YkzI is a small protein from the Bacillaceae. The site addressed here was largely helical, with exposed nonpolar residues flanked by charged ones, and the binder was an 83-residue helical minibinder.

Target sequence: MKQLMNTSLKKAGEKERTAVLRLEMDYELAVLFEAIEEKNERKMKECKQKLEKIRQELLRLKAL

Starting binder: MSEELRKKYESLKSLEDKELDDMIEYVKENFPEEYEAVKGEKDPRRIFAKLYKSSIGAKLVEKYLKNSSPKLDKLYDELMAEV

Predicted starting complex, target first:
Amino acid sequence: MKQLMNTSLKKAGEKERTAVLRLEMDYELAVLFEAIEEKNERKMKECKQKLEKIRQELLRLKAL
Amino acid sequence: MSEELRKKYESLKSLEDKELDDMIEYVKENFPEEYEAVKGEKDPRRIFAKLYKSSIGAKLVEKYLKNSSPKLDKLYDELMAEV
């Protein structure tokens, strides 16, 4: 369920974008932990890549 | 993945759920019309997502981010470093 990336993220200001990315990070962590328990290595790799992108964007937004 | 990482995730989830519940109670008390629009939703993350699109969204975003605890921020950083 991709609740926040496909809705208002593109229209949000910097503070709203930060909050949306924090919520998406929480969601991707939940998916990652499910994939770890299932030993689904492909999904684990996908989640780690998404989490790294989200973390980098959050760091960029904090530096502004 | 270590058992320590799993416990950190569960602690993080519990702290976030508590903060979201506190914010939802704030909306119920102070913005009842906005709360009425979302009260049928059971998942607090879905409630917050709907409310952030509403006229009070910017206020809720600020309260959620400003109210995160140092423990929550530390757990996020530790999880990101280990995953």

All structures and effects on binding described here were computed, and none was measured.

At the start, binder M1, L5, Y9 and L79 gathered around target F33, while binder Y76 lay against target M25 and L29. Binder F48 and Y52 covered target L23 and V20, and binder R45 and D73 formed salt bridges with target D26 and R22, respectively.

## Variant 1: positions 40 and 62

Together, the binder changes G40->D and E62->D were predicted to improve binding. Loop position 40 had no lasting target contact in either form. In helix 4, E62 had only grazed target K15, whereas the shorter D62 formed a salt bridge with it. That pairing may have helped, though neither change was tested alone. Both were kept.

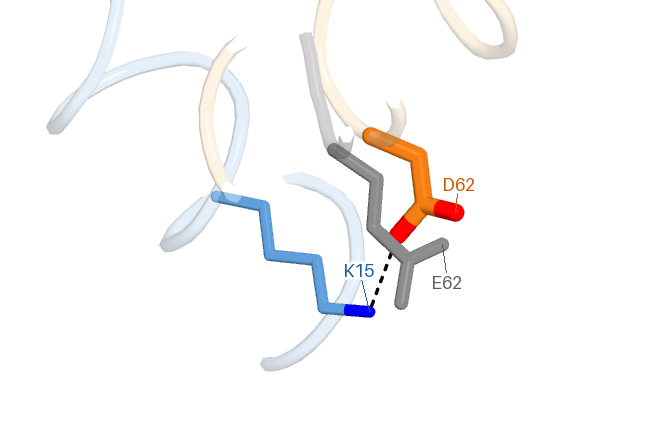
E62->D beside target K15, with the old side chain gray, the new one orange and target residues blue, as in all close-ups. These views use one predicted model apiece and draw its polar contacts as dashes; the text follows the consensus of the predictions, so the two can differ.

## Variant 2: position 73

D73->L weakened the modelled interaction relative to the best design so far. D73, in helix 5, had paired with target R22, and the variant could not be placed reliably on the target. Leucine cannot balance an arginine's charge, which may explain the result. D73 stayed.

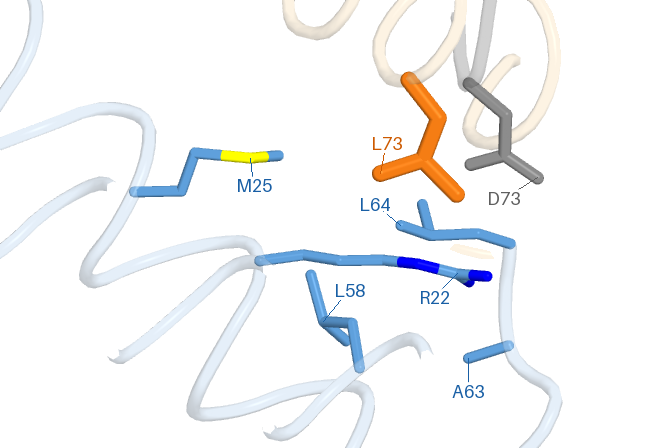
D73->L with target R22, M25, L58, A63 and L64.

## Variant 3: positions 22 and 75

Combining D22->E with L75->G was predicted to impair binding. Neither binder D22 in helix 1 nor L75 in helix 5 had made steady contact with the target, yet the variant's placement became uncertain. The contacts offered no explanation, and both changes were dropped.

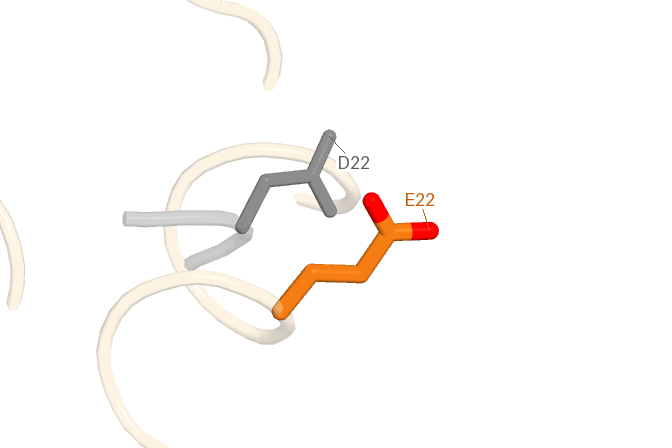
D22->E, with the variant laid onto the earlier design's pose and no target residue near enough to draw.

## Variant 4: position 75

With L75->G alone, the modelled interaction also got weaker. Again no dependable binding arrangement emerged, so this change sufficed without D22->E. Glycine favors helices poorly and removes side-chain packing, so it may have loosened helix 5. Leucine was retained.

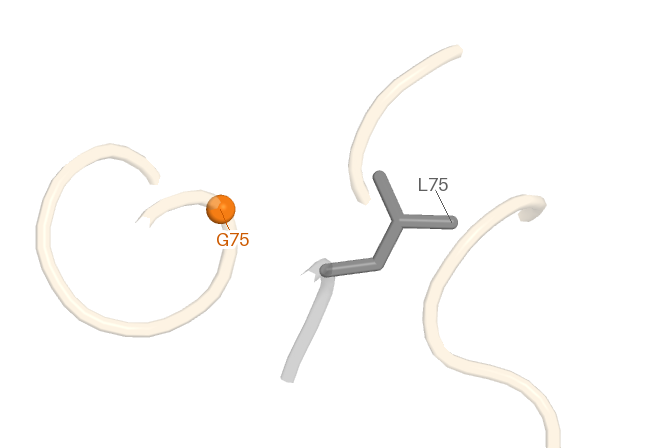
L75->G, with no target residue near enough to draw.

## Variant 5: position 65

L65->M was predicted to impair binding. This loop leucine had rested against target K15, T18 and A19, and with methionine the complex was poorly defined. A compact, branched side chain may have suited that surface better than a flexible one, and L65 stayed.

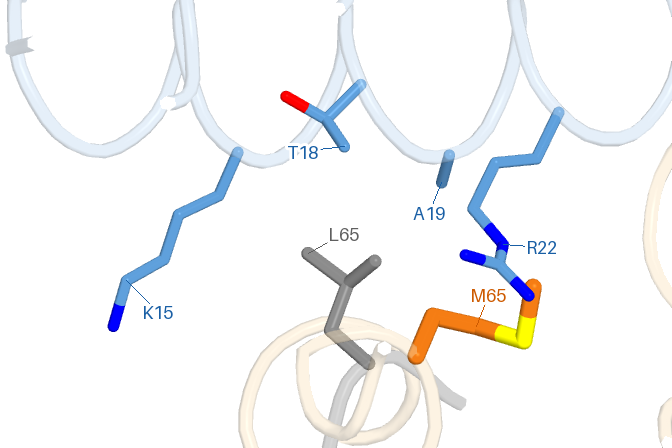
L65->M with target K15, T18, A19 and R22.

## Variant 6: positions 5 and 20

A weaker modelled interaction followed L5->S and L20->V. In helix 1, L5 had leaned on target F33, while L20 had brushed target L23. The variant had no trustworthy placement. Both changes reduced nonpolar surface, but their effects could not be separated, and neither was kept.

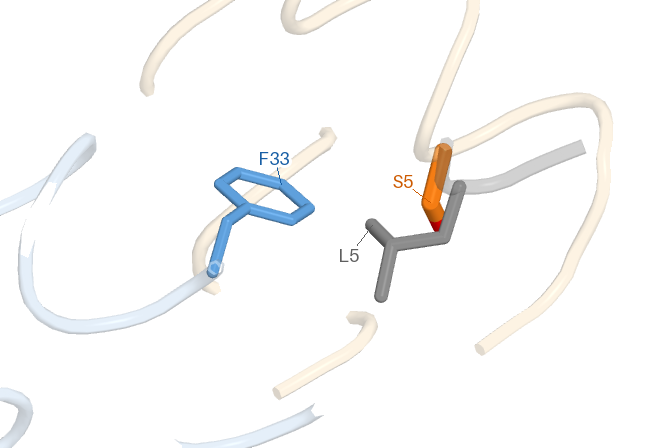
L5->S beside target F33.

## Variant 7: position 52

Y52->D left predicted binding about the same. The helix 3 tyrosine had lain against target E16 and V20, whereas aspartate only skimmed E16. The ring's contacts therefore seemed dispensable at this stage, but with no gain, the best design so far kept Y52.

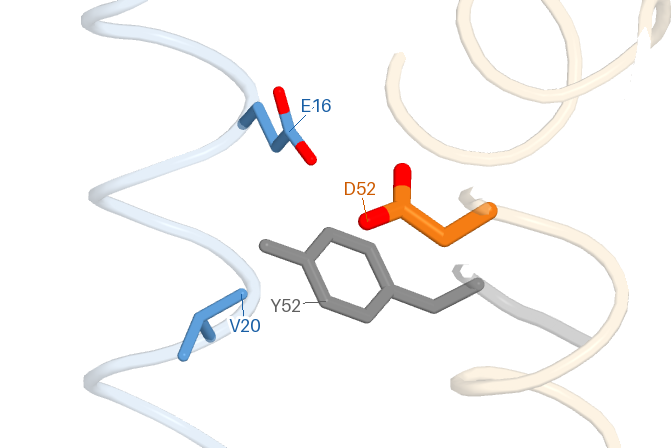
Y52->D with target E16 and V20.

## Variant 8: positions 9 and 48

The pair Y9->L and F48->Y was predicted to impair binding. Y9 had spanned target L29, A30 and F33 from helix 1, and F48 had covered target L23 from helix 3. The variant could not be positioned with confidence. Either the lost ring at 9 or the added hydroxyl at 48 could have been responsible, and both changes were discarded.

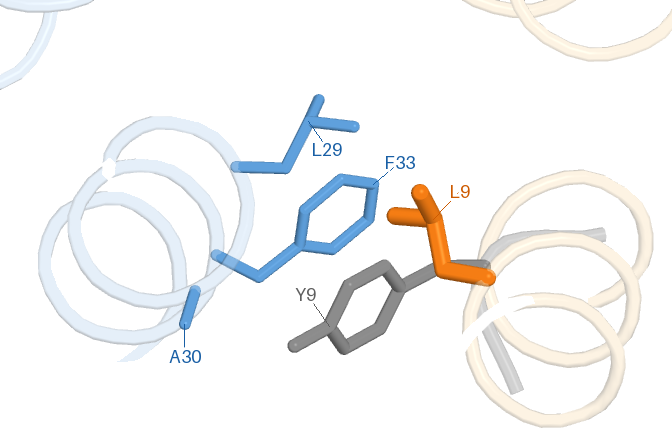
Y9->L with target L29, A30 and F33, the variant laid onto the earlier design's pose.

## Variant 9: position 72

L72->I strengthened the modelled interaction. Neither residue at this helix 5 position touched the target consistently. Elsewhere, binder Y52 gained contact with target L23 and binder V61 lost target A19. The effect was presumably indirect, perhaps through altered packing within the binder. I72 was carried forward.

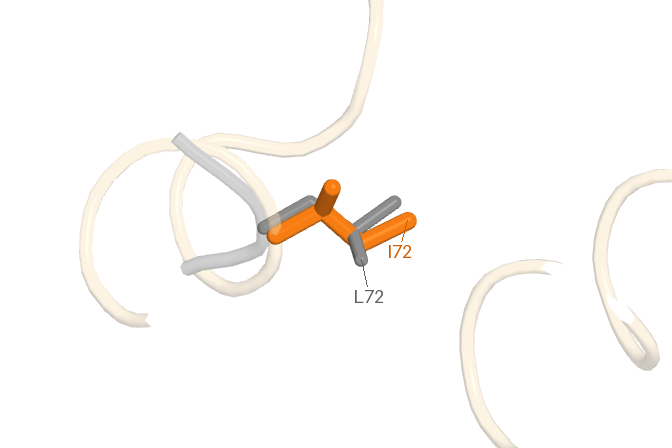
L72->I, with the old binder laid onto the new pose and no target residue near enough to draw.

## Variant 10: position 48

F48->M was predicted to impair binding. The ring had covered target A19 and L23, but methionine made only slight contact with L23, and the binder shifted. Binder Y9 gained target A30, and binder L12 reached target L29 and made a backbone hydrogen bond with target R22. Binder M1 lost target E37, binder E19 lost its salt bridge to target R22, and binder E16 moved away from the like-charged target D26. In this setting, the gains apparently failed to offset the losses, so F48 stayed.

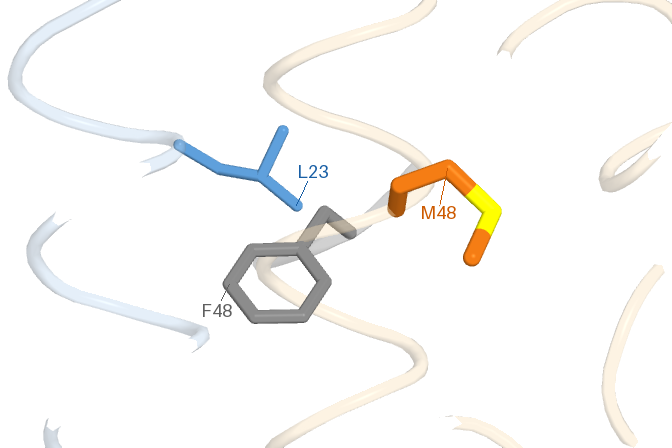
F48->M beside target L23, the old binder laid onto the new pose.

## Variant 11: position 12

With L12->F, the modelled interaction got stronger. Leucine in helix 1 had scarcely reached target L29, whereas phenylalanine settled against both M25 and L29. The larger ring probably filled space over this nonpolar patch, and F12 joined the best design so far.

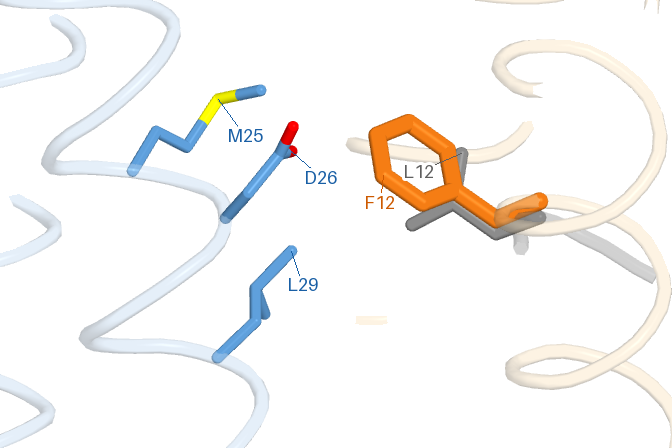
L12->F with target M25, D26 and L29.

## Variant 12: positions 10 and 48

E10->L together with F48->M was predicted to improve binding. E10 had made no steady target contact, but L10 met target F33. M48 again gave up the ring's contact with target A19 and only grazed L23, and the binder shifted. Binder R6 gained target F33, Y9 hydrogen-bonded to the backbone of target A30, and binder E16 came against target D26. Meanwhile, binder L5 left target F33, F12 left target L29, and binder E16 lost a salt bridge with target R22.

Better coverage of F33 may have compensated for the smaller contact at 48. However, F12 had also arrived since F48->M was tried alone, so the credit could not go to L10 by itself. Both changes were kept.

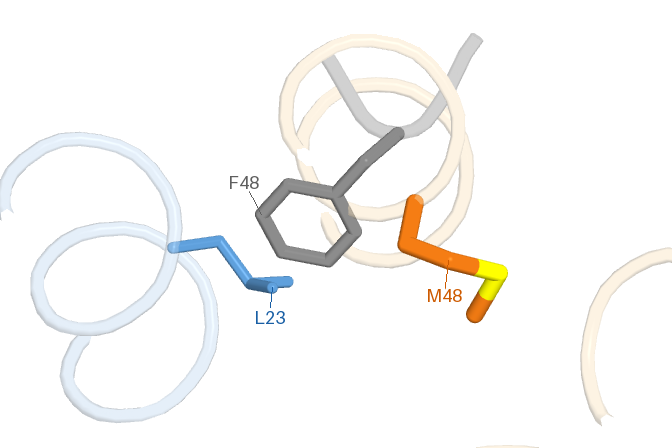
F48->M beside target L23, the old binder laid onto the new pose.

## Variant 13: position 75

Tried in this new background, L75->G was predicted to impair binding greatly. Position 75 still lay off the interface, yet binder L10 lost target F33, which L5 regained, and binder L20 and R45 lost target L23. These distant effects fitted a structural role for L75, which was retained.

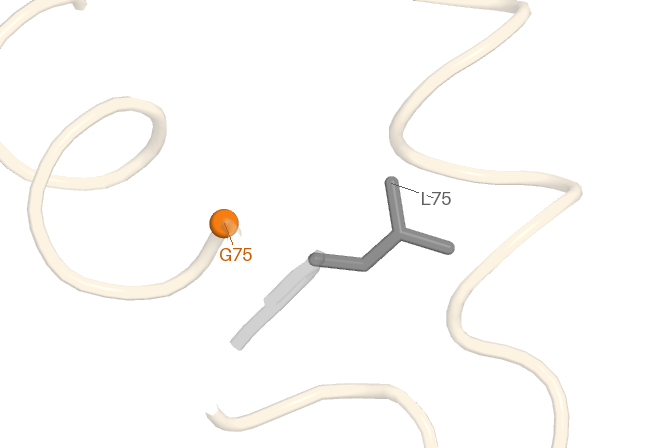
L75->G, with the old binder laid onto the new pose and no target residue near enough to draw.

## Variant 14: positions 1 and 77

M1->F with D77->W made the modelled interaction much weaker. F1 kept methionine's contacts with target F33 and I36 but lost E37. In helix 5, D77 had brushed target R55, while W77 lay against target L58. Binder L5, F12 and Y64 gained target F33, L29 and A19, respectively, but R6 and L10 left F33, and Y9 lost its hydrogen bond. One or both bulky rings may have disturbed the seating of helix 1. Neither was kept.

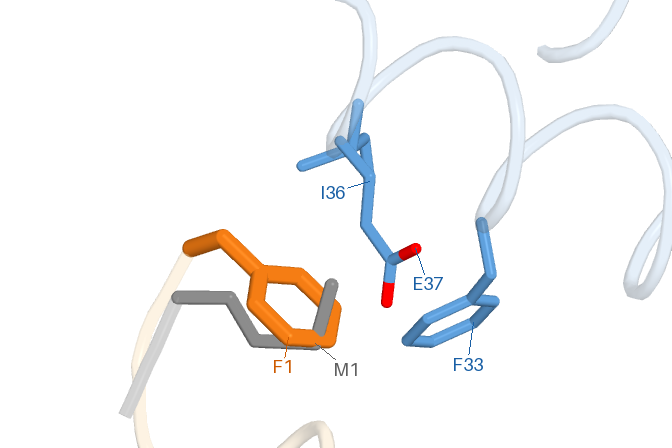
M1->F with target F33, I36 and E37.

## Variant 15: position 69

S69->G caused a large drop in predicted binding. Neither residue at this loop position held a target contact, and the loss of binder L20 from target L23 explained little. Glycine may have made the loop before helix 5 too flexible. Serine stayed.

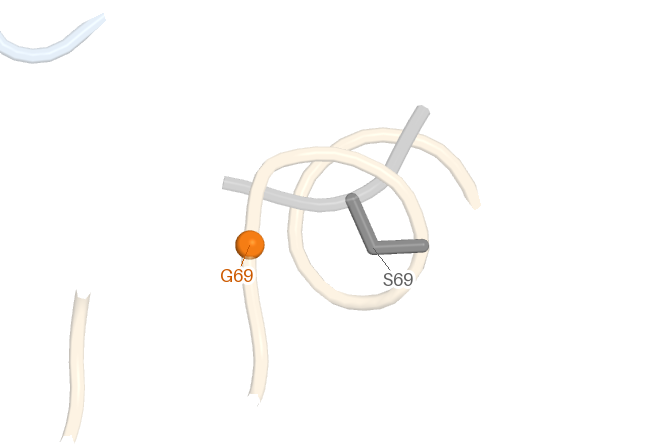
S69->G, with the old binder laid onto the new pose and no target residue near enough to draw.

## Variant 16: positions 19 and 58

The modelled interaction was essentially unchanged by E19->I and A58->R. Binder position 19, in helix 1, had no lasting target contact before or after. In helix 4, A58 had made a backbone hydrogen bond with target E16, and R58 formed no steady contact despite its complementary charge. Neither change was adopted.

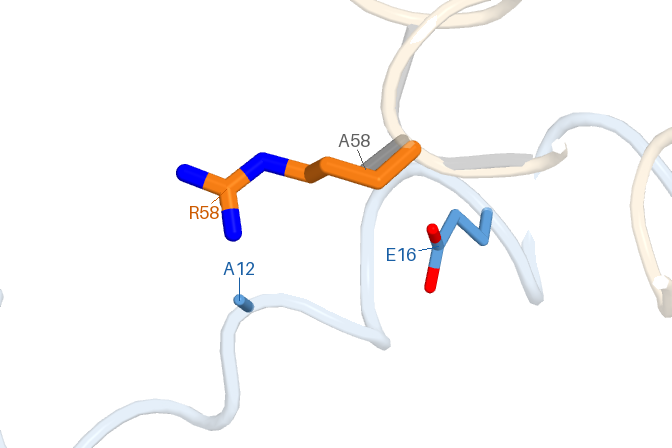
A58->R with target A12 and E16.

## Variant 17: position 79

L79->V was predicted to impair binding severely. Valine in helix 5 kept leucine's contact with target L29 and added F33, but binder R6 and L10 lost F33, and M1 lost target E37. The shorter, beta-branched residue may have altered how helices 1 and 5 shared this patch. L79 was retained.

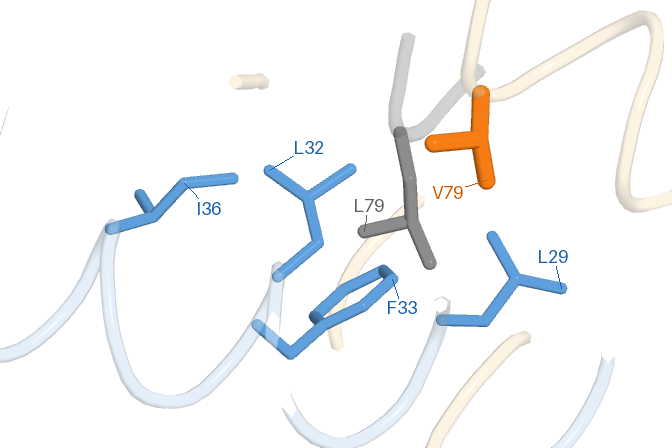
L79->V with target L29, L32, F33 and I36.

## What the target favors

The best design overall was variant 12, carrying E10->L, L12->F, G40->D, F48->M, E62->D and L72->I. Its modelled interface was well defined, and its predicted binding was far better than the starting binder's.

Final binder: MSEELRKKYLSFKSLEDKELDDMIEYVKENFPEEYEAVKDEKDPRRIMAKLYKSSIGAKLVDKYLKNSSPKIDKLYDELMAEV

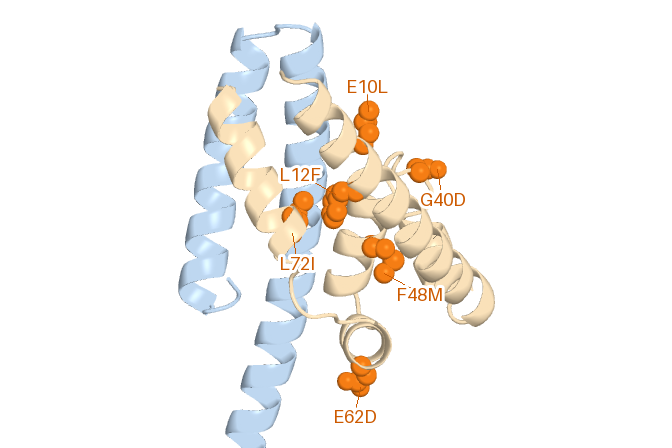
The final complex, with the target pale blue, the binder pale orange and side chains differing from the start as orange spheres.

The predictions favored broad nonpolar coverage of target L29 and F33, supplied by binder M1, Y9, L10, I72, Y76 and L79, with an aromatic residue preferred to leucine at 12. Binder Y76, M80 and V83 extended this surface toward target L32, M44 and L51. Binder L20, R45, A49 and Y52 covered target L23, while L65 met target A19. The preference at binder position 48 depended on the other changes present.

Around these patches, the predictions favored complementary charges: binder R6 paired with target E37 and K53 with target E24. Aspartate at 73, which had earlier paired with target R22, was preferred to leucine. The predictions argued against glycine at 69 or 75, methionine at 65, valine at 79, and large rings at 1 and 77 together. Above all, they favored preserving the arrangement around target F33 and the binder residues that appeared to support it.